Antibody variants against Bacillus subtilis BrxC

The target is the monothiol bacilliredoxin BrxC from Bacillus subtilis: MAKQLIQSEEEFKRIAEQEGVFVFLKHSTTCPISQAAFHEFDAFANQHEDVPAYYLQVQEARPLSNFIAETYGVKHESPQIFIIQNGEVKWHTSHSQITEAAIEQHLS

The starting antibody Fv, with each chain numbered sequentially, is: VH: QVQLVQSGAEVKKPGASVKVSCKASGYTFNAGFINWVRQAPGQGLEWMGDIGARFDVAQYDKKFQGRVTMTRDTSISTAYMELSRLRSDDTAVYYCARGIFPGSGQKVDQVWGQGTTVTVSS VL: DIQMTQSPSFLSASVGDRVTITCRASQGISNYLAWYQQKPEKAPKRLIYAASNLQSGVPSRFSGSGSGTEFTLTISSLQPEDFATYYCQQYYSLIKTFGQGTKLEIK

Folding the sequences together gives this model.
């Protein structure tokens, strides 16, 4: 399954209702650390087509980024990745700690 | 055990409203959609809509738009379907269901309520 | 709404027969298709999801195939307990739809 850009709270609310596991990334398109994280996330998504993968662009979607922080009670960072399982945060990390291997390790 | 328990049978007159409840137990009611499906006597299954457990996000089939409202009360793990301006062809068994539409092929338990018979007659 | 059309509407077969039911979508739905079995006065039971994945506890004589707009459910050797009505259902769109059903009767 290809990674999906999300842009609105309405889109996120339906995604957040998904049962099972999904991942999403807060991405900053002008930040080299975030560009590196995005490549790791993309590699993960291509390798794990059975896991829904979403991302947002922080500068284009600040209200959505804030809503996500409020929803999960996790301080905003950029780049930042979440693994959500059955409506709850299973794992999150940020910055250079975002790697394909780290995502895979916490998926199970 | 994951269960959905629905309210009891209803007999209504044309023009009235009915509100069916669906109480969830055996899991945390904090994500997932509760779907509402009905079946008239001798007829097939008809999807009416869904409501998210965590967010107040509902979708309705166009056939019911304007007559149906789906809500939930997370404090008592209960979803509701209300159908207004009832007609005789609304006579059906109404089911609530969870997990009947899994994303990405993941193993989510399918759970259906026992059904609520609504009879609309003059 | 995405329309789902099943064929045939009625099917009469003997125990041991191979039975095939088809389902056609009015537009592409990838593999977002489920098959349900419903016995009289009971809630439906999902047999297959994602077009071909067998639900846990479902006998291996049931199988599904297809992608896009055309899908099949196959029962490889019909058993007496398979007497039921079968529905396909798409979940590609936010608005879900069922096929009209196929009633399977035992000769």

All structures here are computer models, and the binding outcomes drawn from them are predictions, not measurements.

The first variant, heavy-chain p.Phe55Arg/p.Ala58Gln, scores far below the starting design. Phe55, in CDR-H2, lies against the target's helical residues Lys13, Glu17 and Phe67, while Ala58 has no stable contact. Arginine would put a positive charge beside target Lys13, a plausible mismatch, but the variant cannot be placed reliably on the target, so its contacts are unknown.

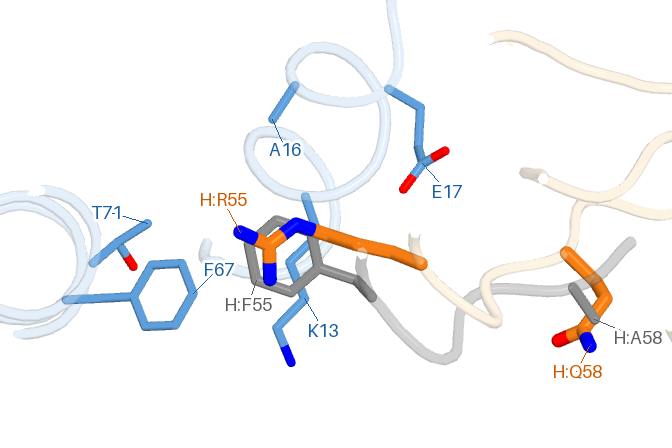
Heavy-chain p.Phe55Arg/p.Ala58Gln, with old side chains in gray, new ones in orange, and target residues including Lys13, Glu17 and Phe67 in blue. Each close-up shows one of several predicted models, with close polar atoms joined by dashes; the discussion ignores those that don't recur across predictions.

Heavy-chain p.Arg54Phe/p.Ser104Thr scores below the start, which remains the running best. Phenylalanine keeps position 54's backbone hydrogen bond to target Glu17, but its ring cannot donate arginine's bonds to the backbone of target Thr71 and Gly87, a likely cost. In CDR-H3, Thr104 trades target Asp50 and Pro52 for Val21 as the binder shifts.

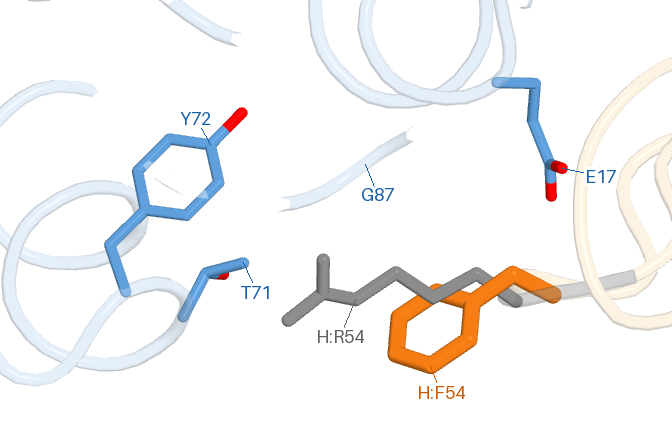
Heavy-chain p.Arg54Phe beside target Glu17, Thr71 and Gly87.

With light-chain p.Asn31Gly/p.Ser93Arg, the design scores above the start and becomes the running best. Neither original residue holds a steady contact. In the shifted complex, Arg93 of CDR-L3 forms a salt bridge with target Glu11 and hydrogen-bonds to Gln4 and the Leu5 backbone. Gly31 only grazes target Met1, but its CDR-L1 neighbors Ser30 and Tyr32 gain bonds to target Ala2 and Gln4. This wider hold on the target's N-terminal stretch probably explains the pair's advantage.

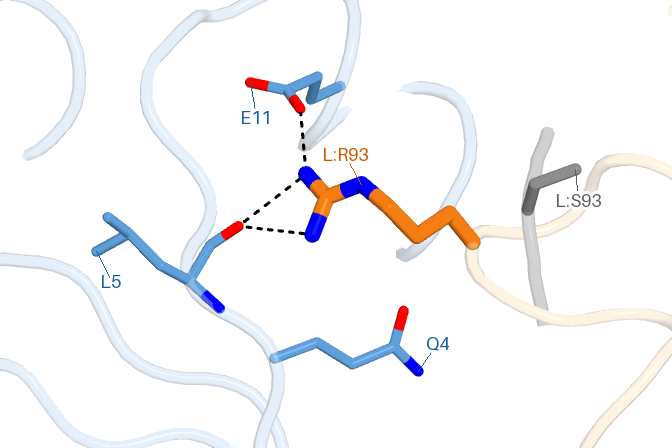
Light-chain p.Ser93Arg with target Gln4, Leu5 and Glu11, the old binder overlaid on the new pose.

Heavy-chain p.Gly32His/p.Gly103Met scores far below the running best. Gly32, in CDR-H1, hydrogen-bonds to target Glu17 through its backbone, a close approach that may leave no room for a side chain, and His32 loses that contact. Met103 settles against target Val21 and Val51, where glycine made little contact, but the binder moves and the salt bridge from heavy-chain Asp50 to target Arg14 breaks.

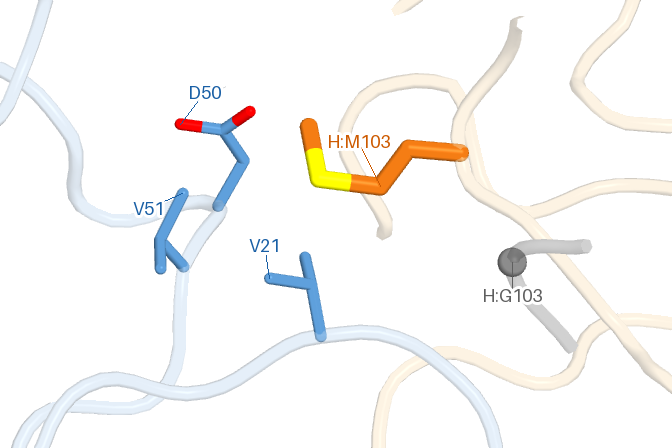
Heavy-chain p.Gly103Met with target Val21, Asp50 and Val51, the old binder overlaid on the new pose.

The single mutation heavy-chain p.Phe101Leu scores above the running best and is carried forward. The CDR-H3 phenylalanine rests on target Gln18, whereas the smaller leucine has no consistent partner in this model. The contacts do not explain the gain.

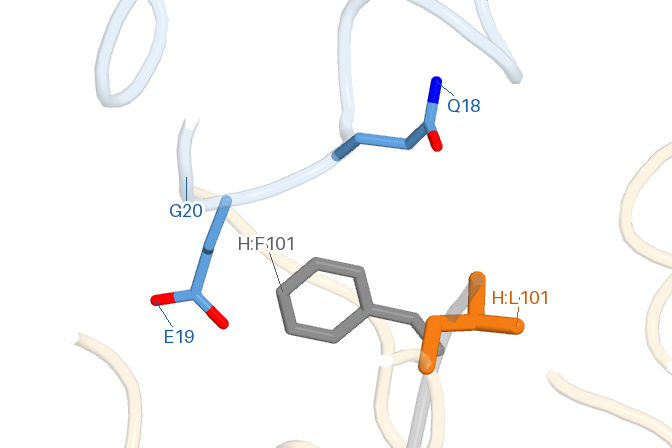
Heavy-chain p.Phe101Leu near target Gln18, Glu19 and Gly20.

Light-chain p.Ser30Asp/p.Ala51Arg probably scores below the running best and is set aside. Asp30 still touches target Ala2 but lacks the hydroxyl that serine can offer its backbone, and that hydrogen bond goes. In CDR-L2, Arg51 reaches target Glu49, where alanine touched nothing. The new salt bridge may not repay the lost bond and the loosened packing of light-chain Tyr32 and Tyr92 on target Gln4.

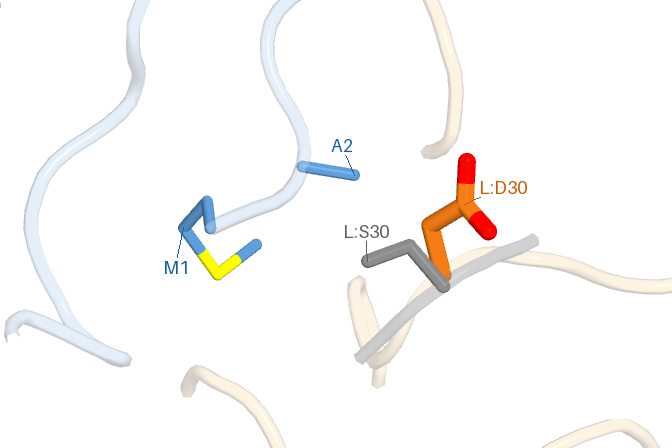
Light-chain p.Ser30Asp beside target Met1 and Ala2.

Light-chain p.Ala50Leu/p.Ser52Tyr, which enlarges two CDR-L2 residues, scores far below the running best. Position 50 leaves target Asp50 for Met1, and position 52 loses its faint contact with target Glu49. The added bulk seems to displace the binder, since even heavy-chain Val57 and Gln59 come away from target Arg14.

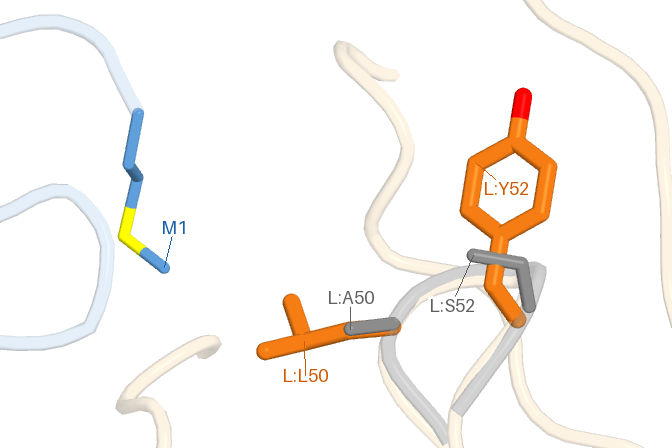
Light-chain p.Ala50Leu/p.Ser52Tyr with target Met1, the old binder overlaid on the new pose.

Combining heavy-chain p.Ser104Thr with light-chain p.Arg93Ser gives a variant that scores far below the running best. Thr104 fits more closely than serine against target Gly20, Val21 and Pro52, and its backbone bonds to that of Val51. Ser93, however, gives up arginine's links to target Gln4, Leu5 and Glu11, and the binder shifts. Losing the long, charged side chain is the likelier cause.

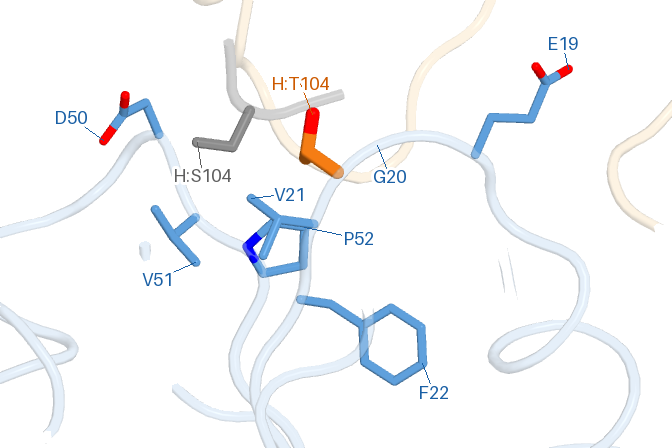
Heavy-chain p.Ser104Thr among target Gly20, Val21, Val51 and Pro52.

Light-chain p.Tyr32Asn scores about level with the running best, which stays in place. Tyrosine lies against target Met1 and Gln4 and hydrogen-bonds to Ala2 and Gln4, and the shorter asparagine keeps none of this. New contacts may compensate, as heavy-chain Val57 bonds to target Arg14 and heavy-chain Ser104 engages target Asp50 and Pro52. A residue can look busy and still be replaceable.

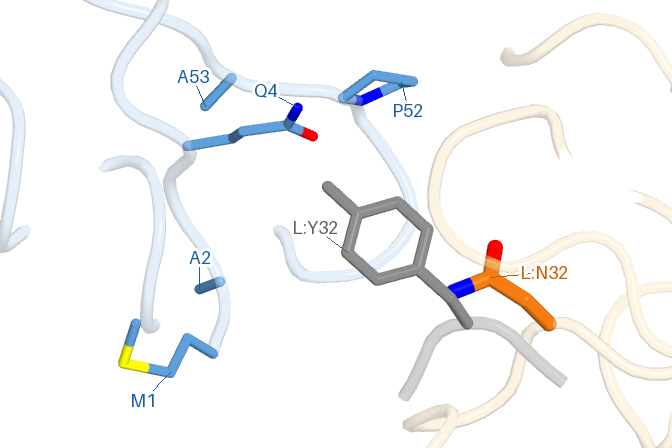
Light-chain p.Tyr32Asn near target Met1, Ala2 and Gln4.

Heavy-chain p.Phe33Ile together with light-chain p.Arg93Met scores below the running best. Phe33 spans target Arg14 and Glu17, but isoleucine reaches only Glu17, and heavy-chain Asp50 loses its salt bridge to Arg14. Met93 lies along target Gln4 and Glu11 without the charge to pair with the glutamate. Either lost salt bridge could account for the drop.

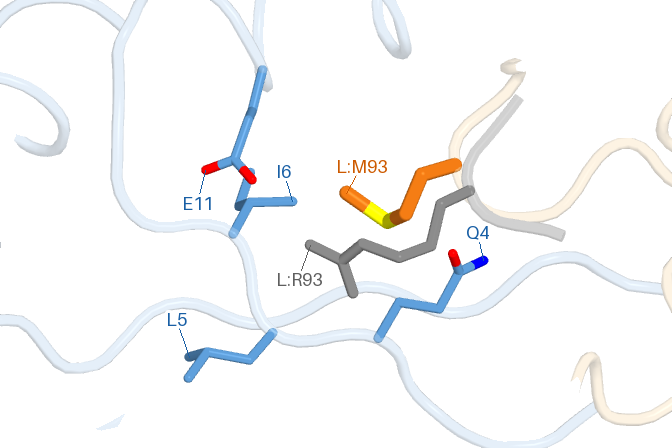
Light-chain p.Arg93Met beside target Gln4, Leu5 and Glu11.

A variant carrying heavy-chain p.Ala53Asp and light-chain p.Tyr32Trp roughly ties with the running best and is not kept. Position 53 bonds to target Glu17 through its backbone, which aspartate can also do. Trp32 leaves the target's N-terminal residues for Pro52, again suggesting that tyrosine's contacts there are dispensable.

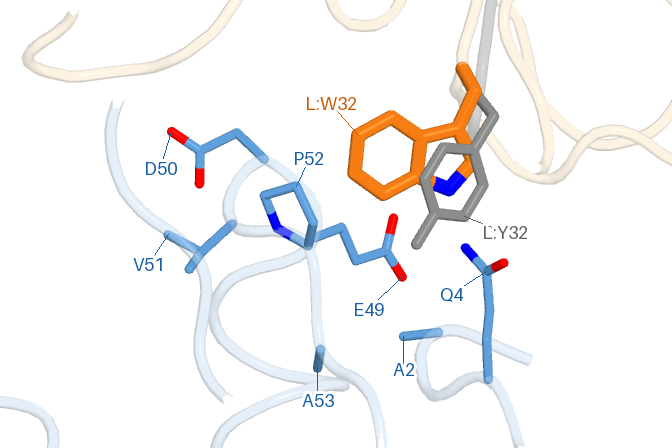
Light-chain p.Tyr32Trp near target Ala2, Gln4 and Pro52.

In CDR-L3, light-chain p.Tyr92Leu/p.Leu94Trp scores far below the running best. Leu92 loses the tyrosine's contact with target Gln4. Trp94 covers target Arg14, Ile15 and Gln18 as leucine does, but without the backbone hydrogen bond to Arg14. The binder shifts, perhaps because the large indole fits this spot poorly, though either mutation could be responsible.

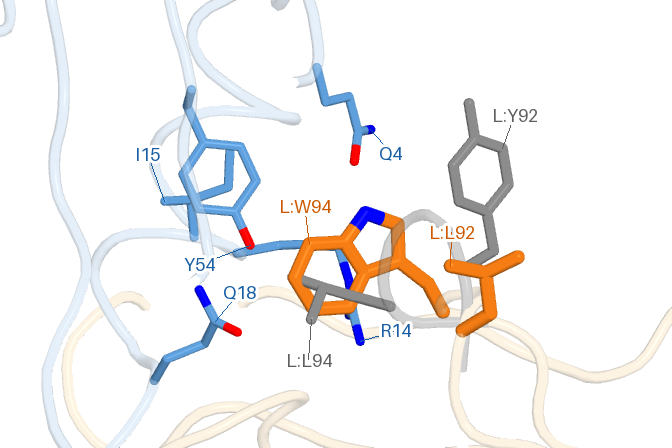
Light-chain p.Tyr92Leu/p.Leu94Trp with target Gln4, Arg14, Ile15 and Gln18.

Light-chain p.Gly31Met/p.Tyr32Trp scores far below the running best. Position 31 moves from skimming target Met1 to resting on Glu49, while Trp32 only brushes target Ala2, Gln4 and Glu49. In the altered pose, heavy-chain Val57 lifts off target Glu10, Lys13 and Arg14. Because Trp32 is tolerated in another pairing, suspicion falls on Met31 or on having two bulky neighbors.

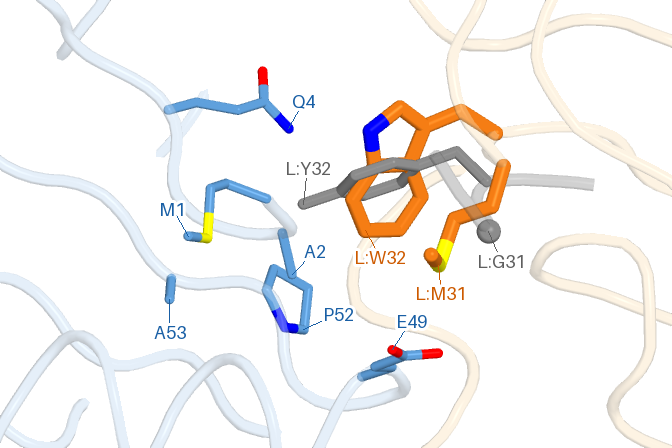
Light-chain p.Gly31Met/p.Tyr32Trp near target Met1, Ala2, Gln4 and Glu49.

On its own, light-chain p.Lys96Tyr probably scores below the running best. Lys96 sits close to target Arg14, so a neutral tyrosine with no lasting contact removes an apparent repulsion. The heavy chain even gains contacts with target Gln18, Asp50 and Val51. Nothing in these changes explains a decline.

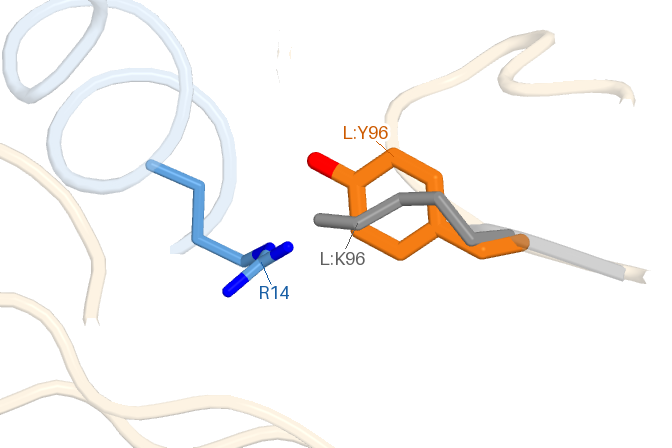
Light-chain p.Lys96Tyr beside target Arg14.

Heavy-chain p.Ala31Ile/p.Ser104Thr scores above the running best and replaces it. Alanine scarcely reaches target Glu17, while the larger isoleucine fits against both Glu17 and Gly87. Thr104 turns serine's glancing contacts into a hydrogen bond with target Asp50 and packing against Val51. Both branched side chains plausibly fill spare room, although Thr104 also appears in variants that fare worse and cannot be credited alone.

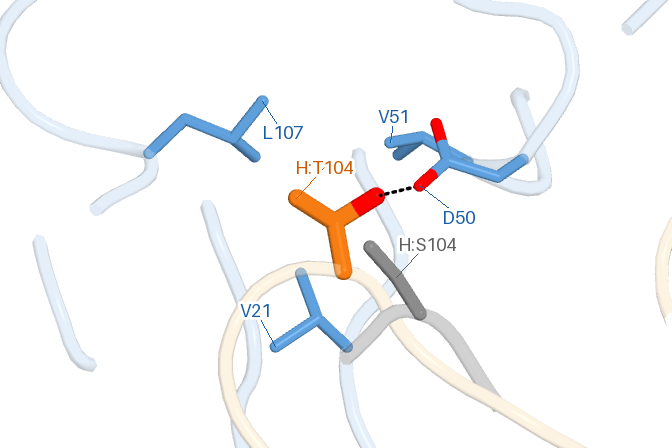
Heavy-chain p.Ser104Thr with target Val21, Asp50 and Val51.

Pairing heavy-chain p.Arg54Lys with light-chain p.Tyr92Asn scores below the new running best. Lysine preserves the positive charge and the bonds to target Glu17 and Gly87. Asn92 loses the ring's contact with target Gln4, and as the binder moves, heavy-chain Val57 and Gln59 lose packing on target Lys13 and Arg14, respectively. The missing tyrosine looks the more probable cause.

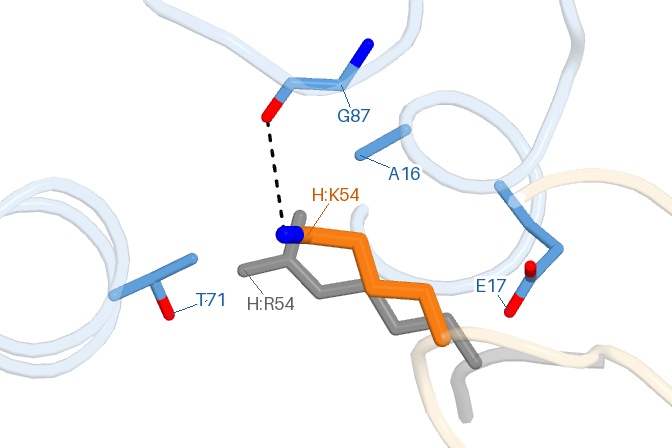
Heavy-chain p.Arg54Lys near target Glu17, Thr71 and Gly87.

Heavy-chain p.Leu101Phe/p.Thr104Ser, which restores two starting residues, scores about even with the running best, so Leu101 and Thr104 stay. In this background, either residue at 101 touches target Gln18, and Ser104 exchanges target Asp50 and Val51 for Val21. The tie suggests that leucine's earlier advantage depends on context, and that heavy-chain Ile31 matters more than Thr104.

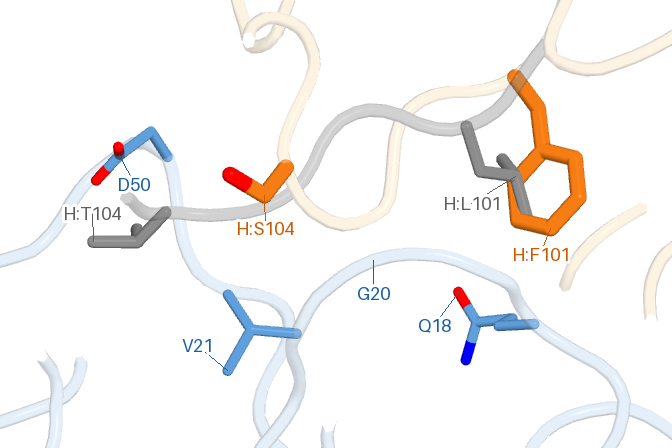
Heavy-chain p.Leu101Phe/p.Thr104Ser with target Gln18, Val21 and Asp50, the old binder overlaid on the new pose.

With heavy-chain p.Phe55Gln and light-chain p.Tyr49Asn, the design scores below the running best. Gln55 keeps contact with target Lys13 and the backbone bond to Glu17, but loses the ring's packing against Ala16 and Phe67. Tyr49, a framework residue, only skims target Asp50, and asparagine loses even that. A polar side chain on the nonpolar patch facing position 55 is the more plausible problem.

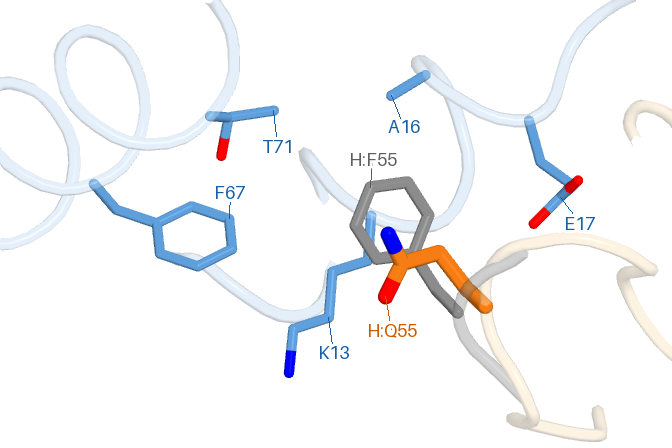
Heavy-chain p.Phe55Gln among target Lys13, Ala16, Glu17 and Phe67.

The best design overall carries heavy-chain p.Ala31Ile/p.Phe101Leu/p.Ser104Thr and light-chain p.Asn31Gly/p.Ser93Arg. It scores far above the start in predicted binding, and its interface is modeled with confidence.

Its sequence is: VH: QVQLVQSGAEVKKPGASVKVSCKASGYTFNIGFINWVRQAPGQGLEWMGDIGARFDVAQYDKKFQGRVTMTRDTSISTAYMELSRLRSDDTAVYYCARGILPGTGQKVDQVWGQGTTVTVSS VL: DIQMTQSPSFLSASVGDRVTITCRASQGISGYLAWYQQKPEKAPKRLIYAASNLQSGVPSRFSGSGSGTEFTLTISSLQPEDFATYYCQQYYRLIKTFGQGTKLEIK

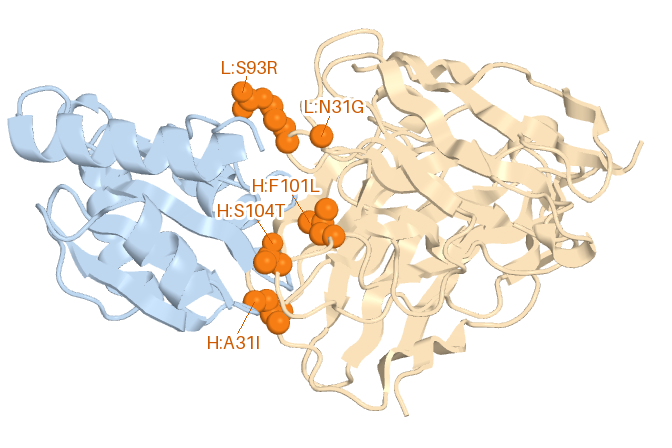
The whole final complex, with the target in pale blue, the binder in pale orange and side chains that differ from the start as orange spheres.

The predictions favor a binder centered on the target helix that bears Lys13, Arg14 and Glu17. The backbone of heavy-chain Gly32 and residues 53 to 55 holds Glu17, while heavy-chain Phe33 and Asp50 meet Arg14 with a ring and an opposite charge. Around this core, the models favor a heavy chain with a branched nonpolar residue at 31, a long hydrogen-bond donor at 54 for the backbone of target Gly87, and an aromatic ring at 55 against target Phe67. Heavy-chain Arg98, never varied, pairs with target Glu19.

In the light chain, the predictions favor small residues at 31 and 50, tyrosine at 92 against target Gln4, and leucine at 94 against target Arg14, Ile15 and Gln18. Arginine is preferred at 93, where it can pair with target Glu11, although that bridge is not a steady feature of the final model. Lys96 is probably worth keeping despite the like charge nearby.

Light-chain 32 and heavy-chain 53, 101 and 104 appear more forgiving of side-chain changes. Since most mutations come in pairs, the warnings are inferences: avoid bulk at heavy-chain 32 and light-chain 31, 50 and 94, polar replacements for heavy-chain Phe55, and new contacts at the rim that come at the expense of the hold on target Arg14 and Glu17.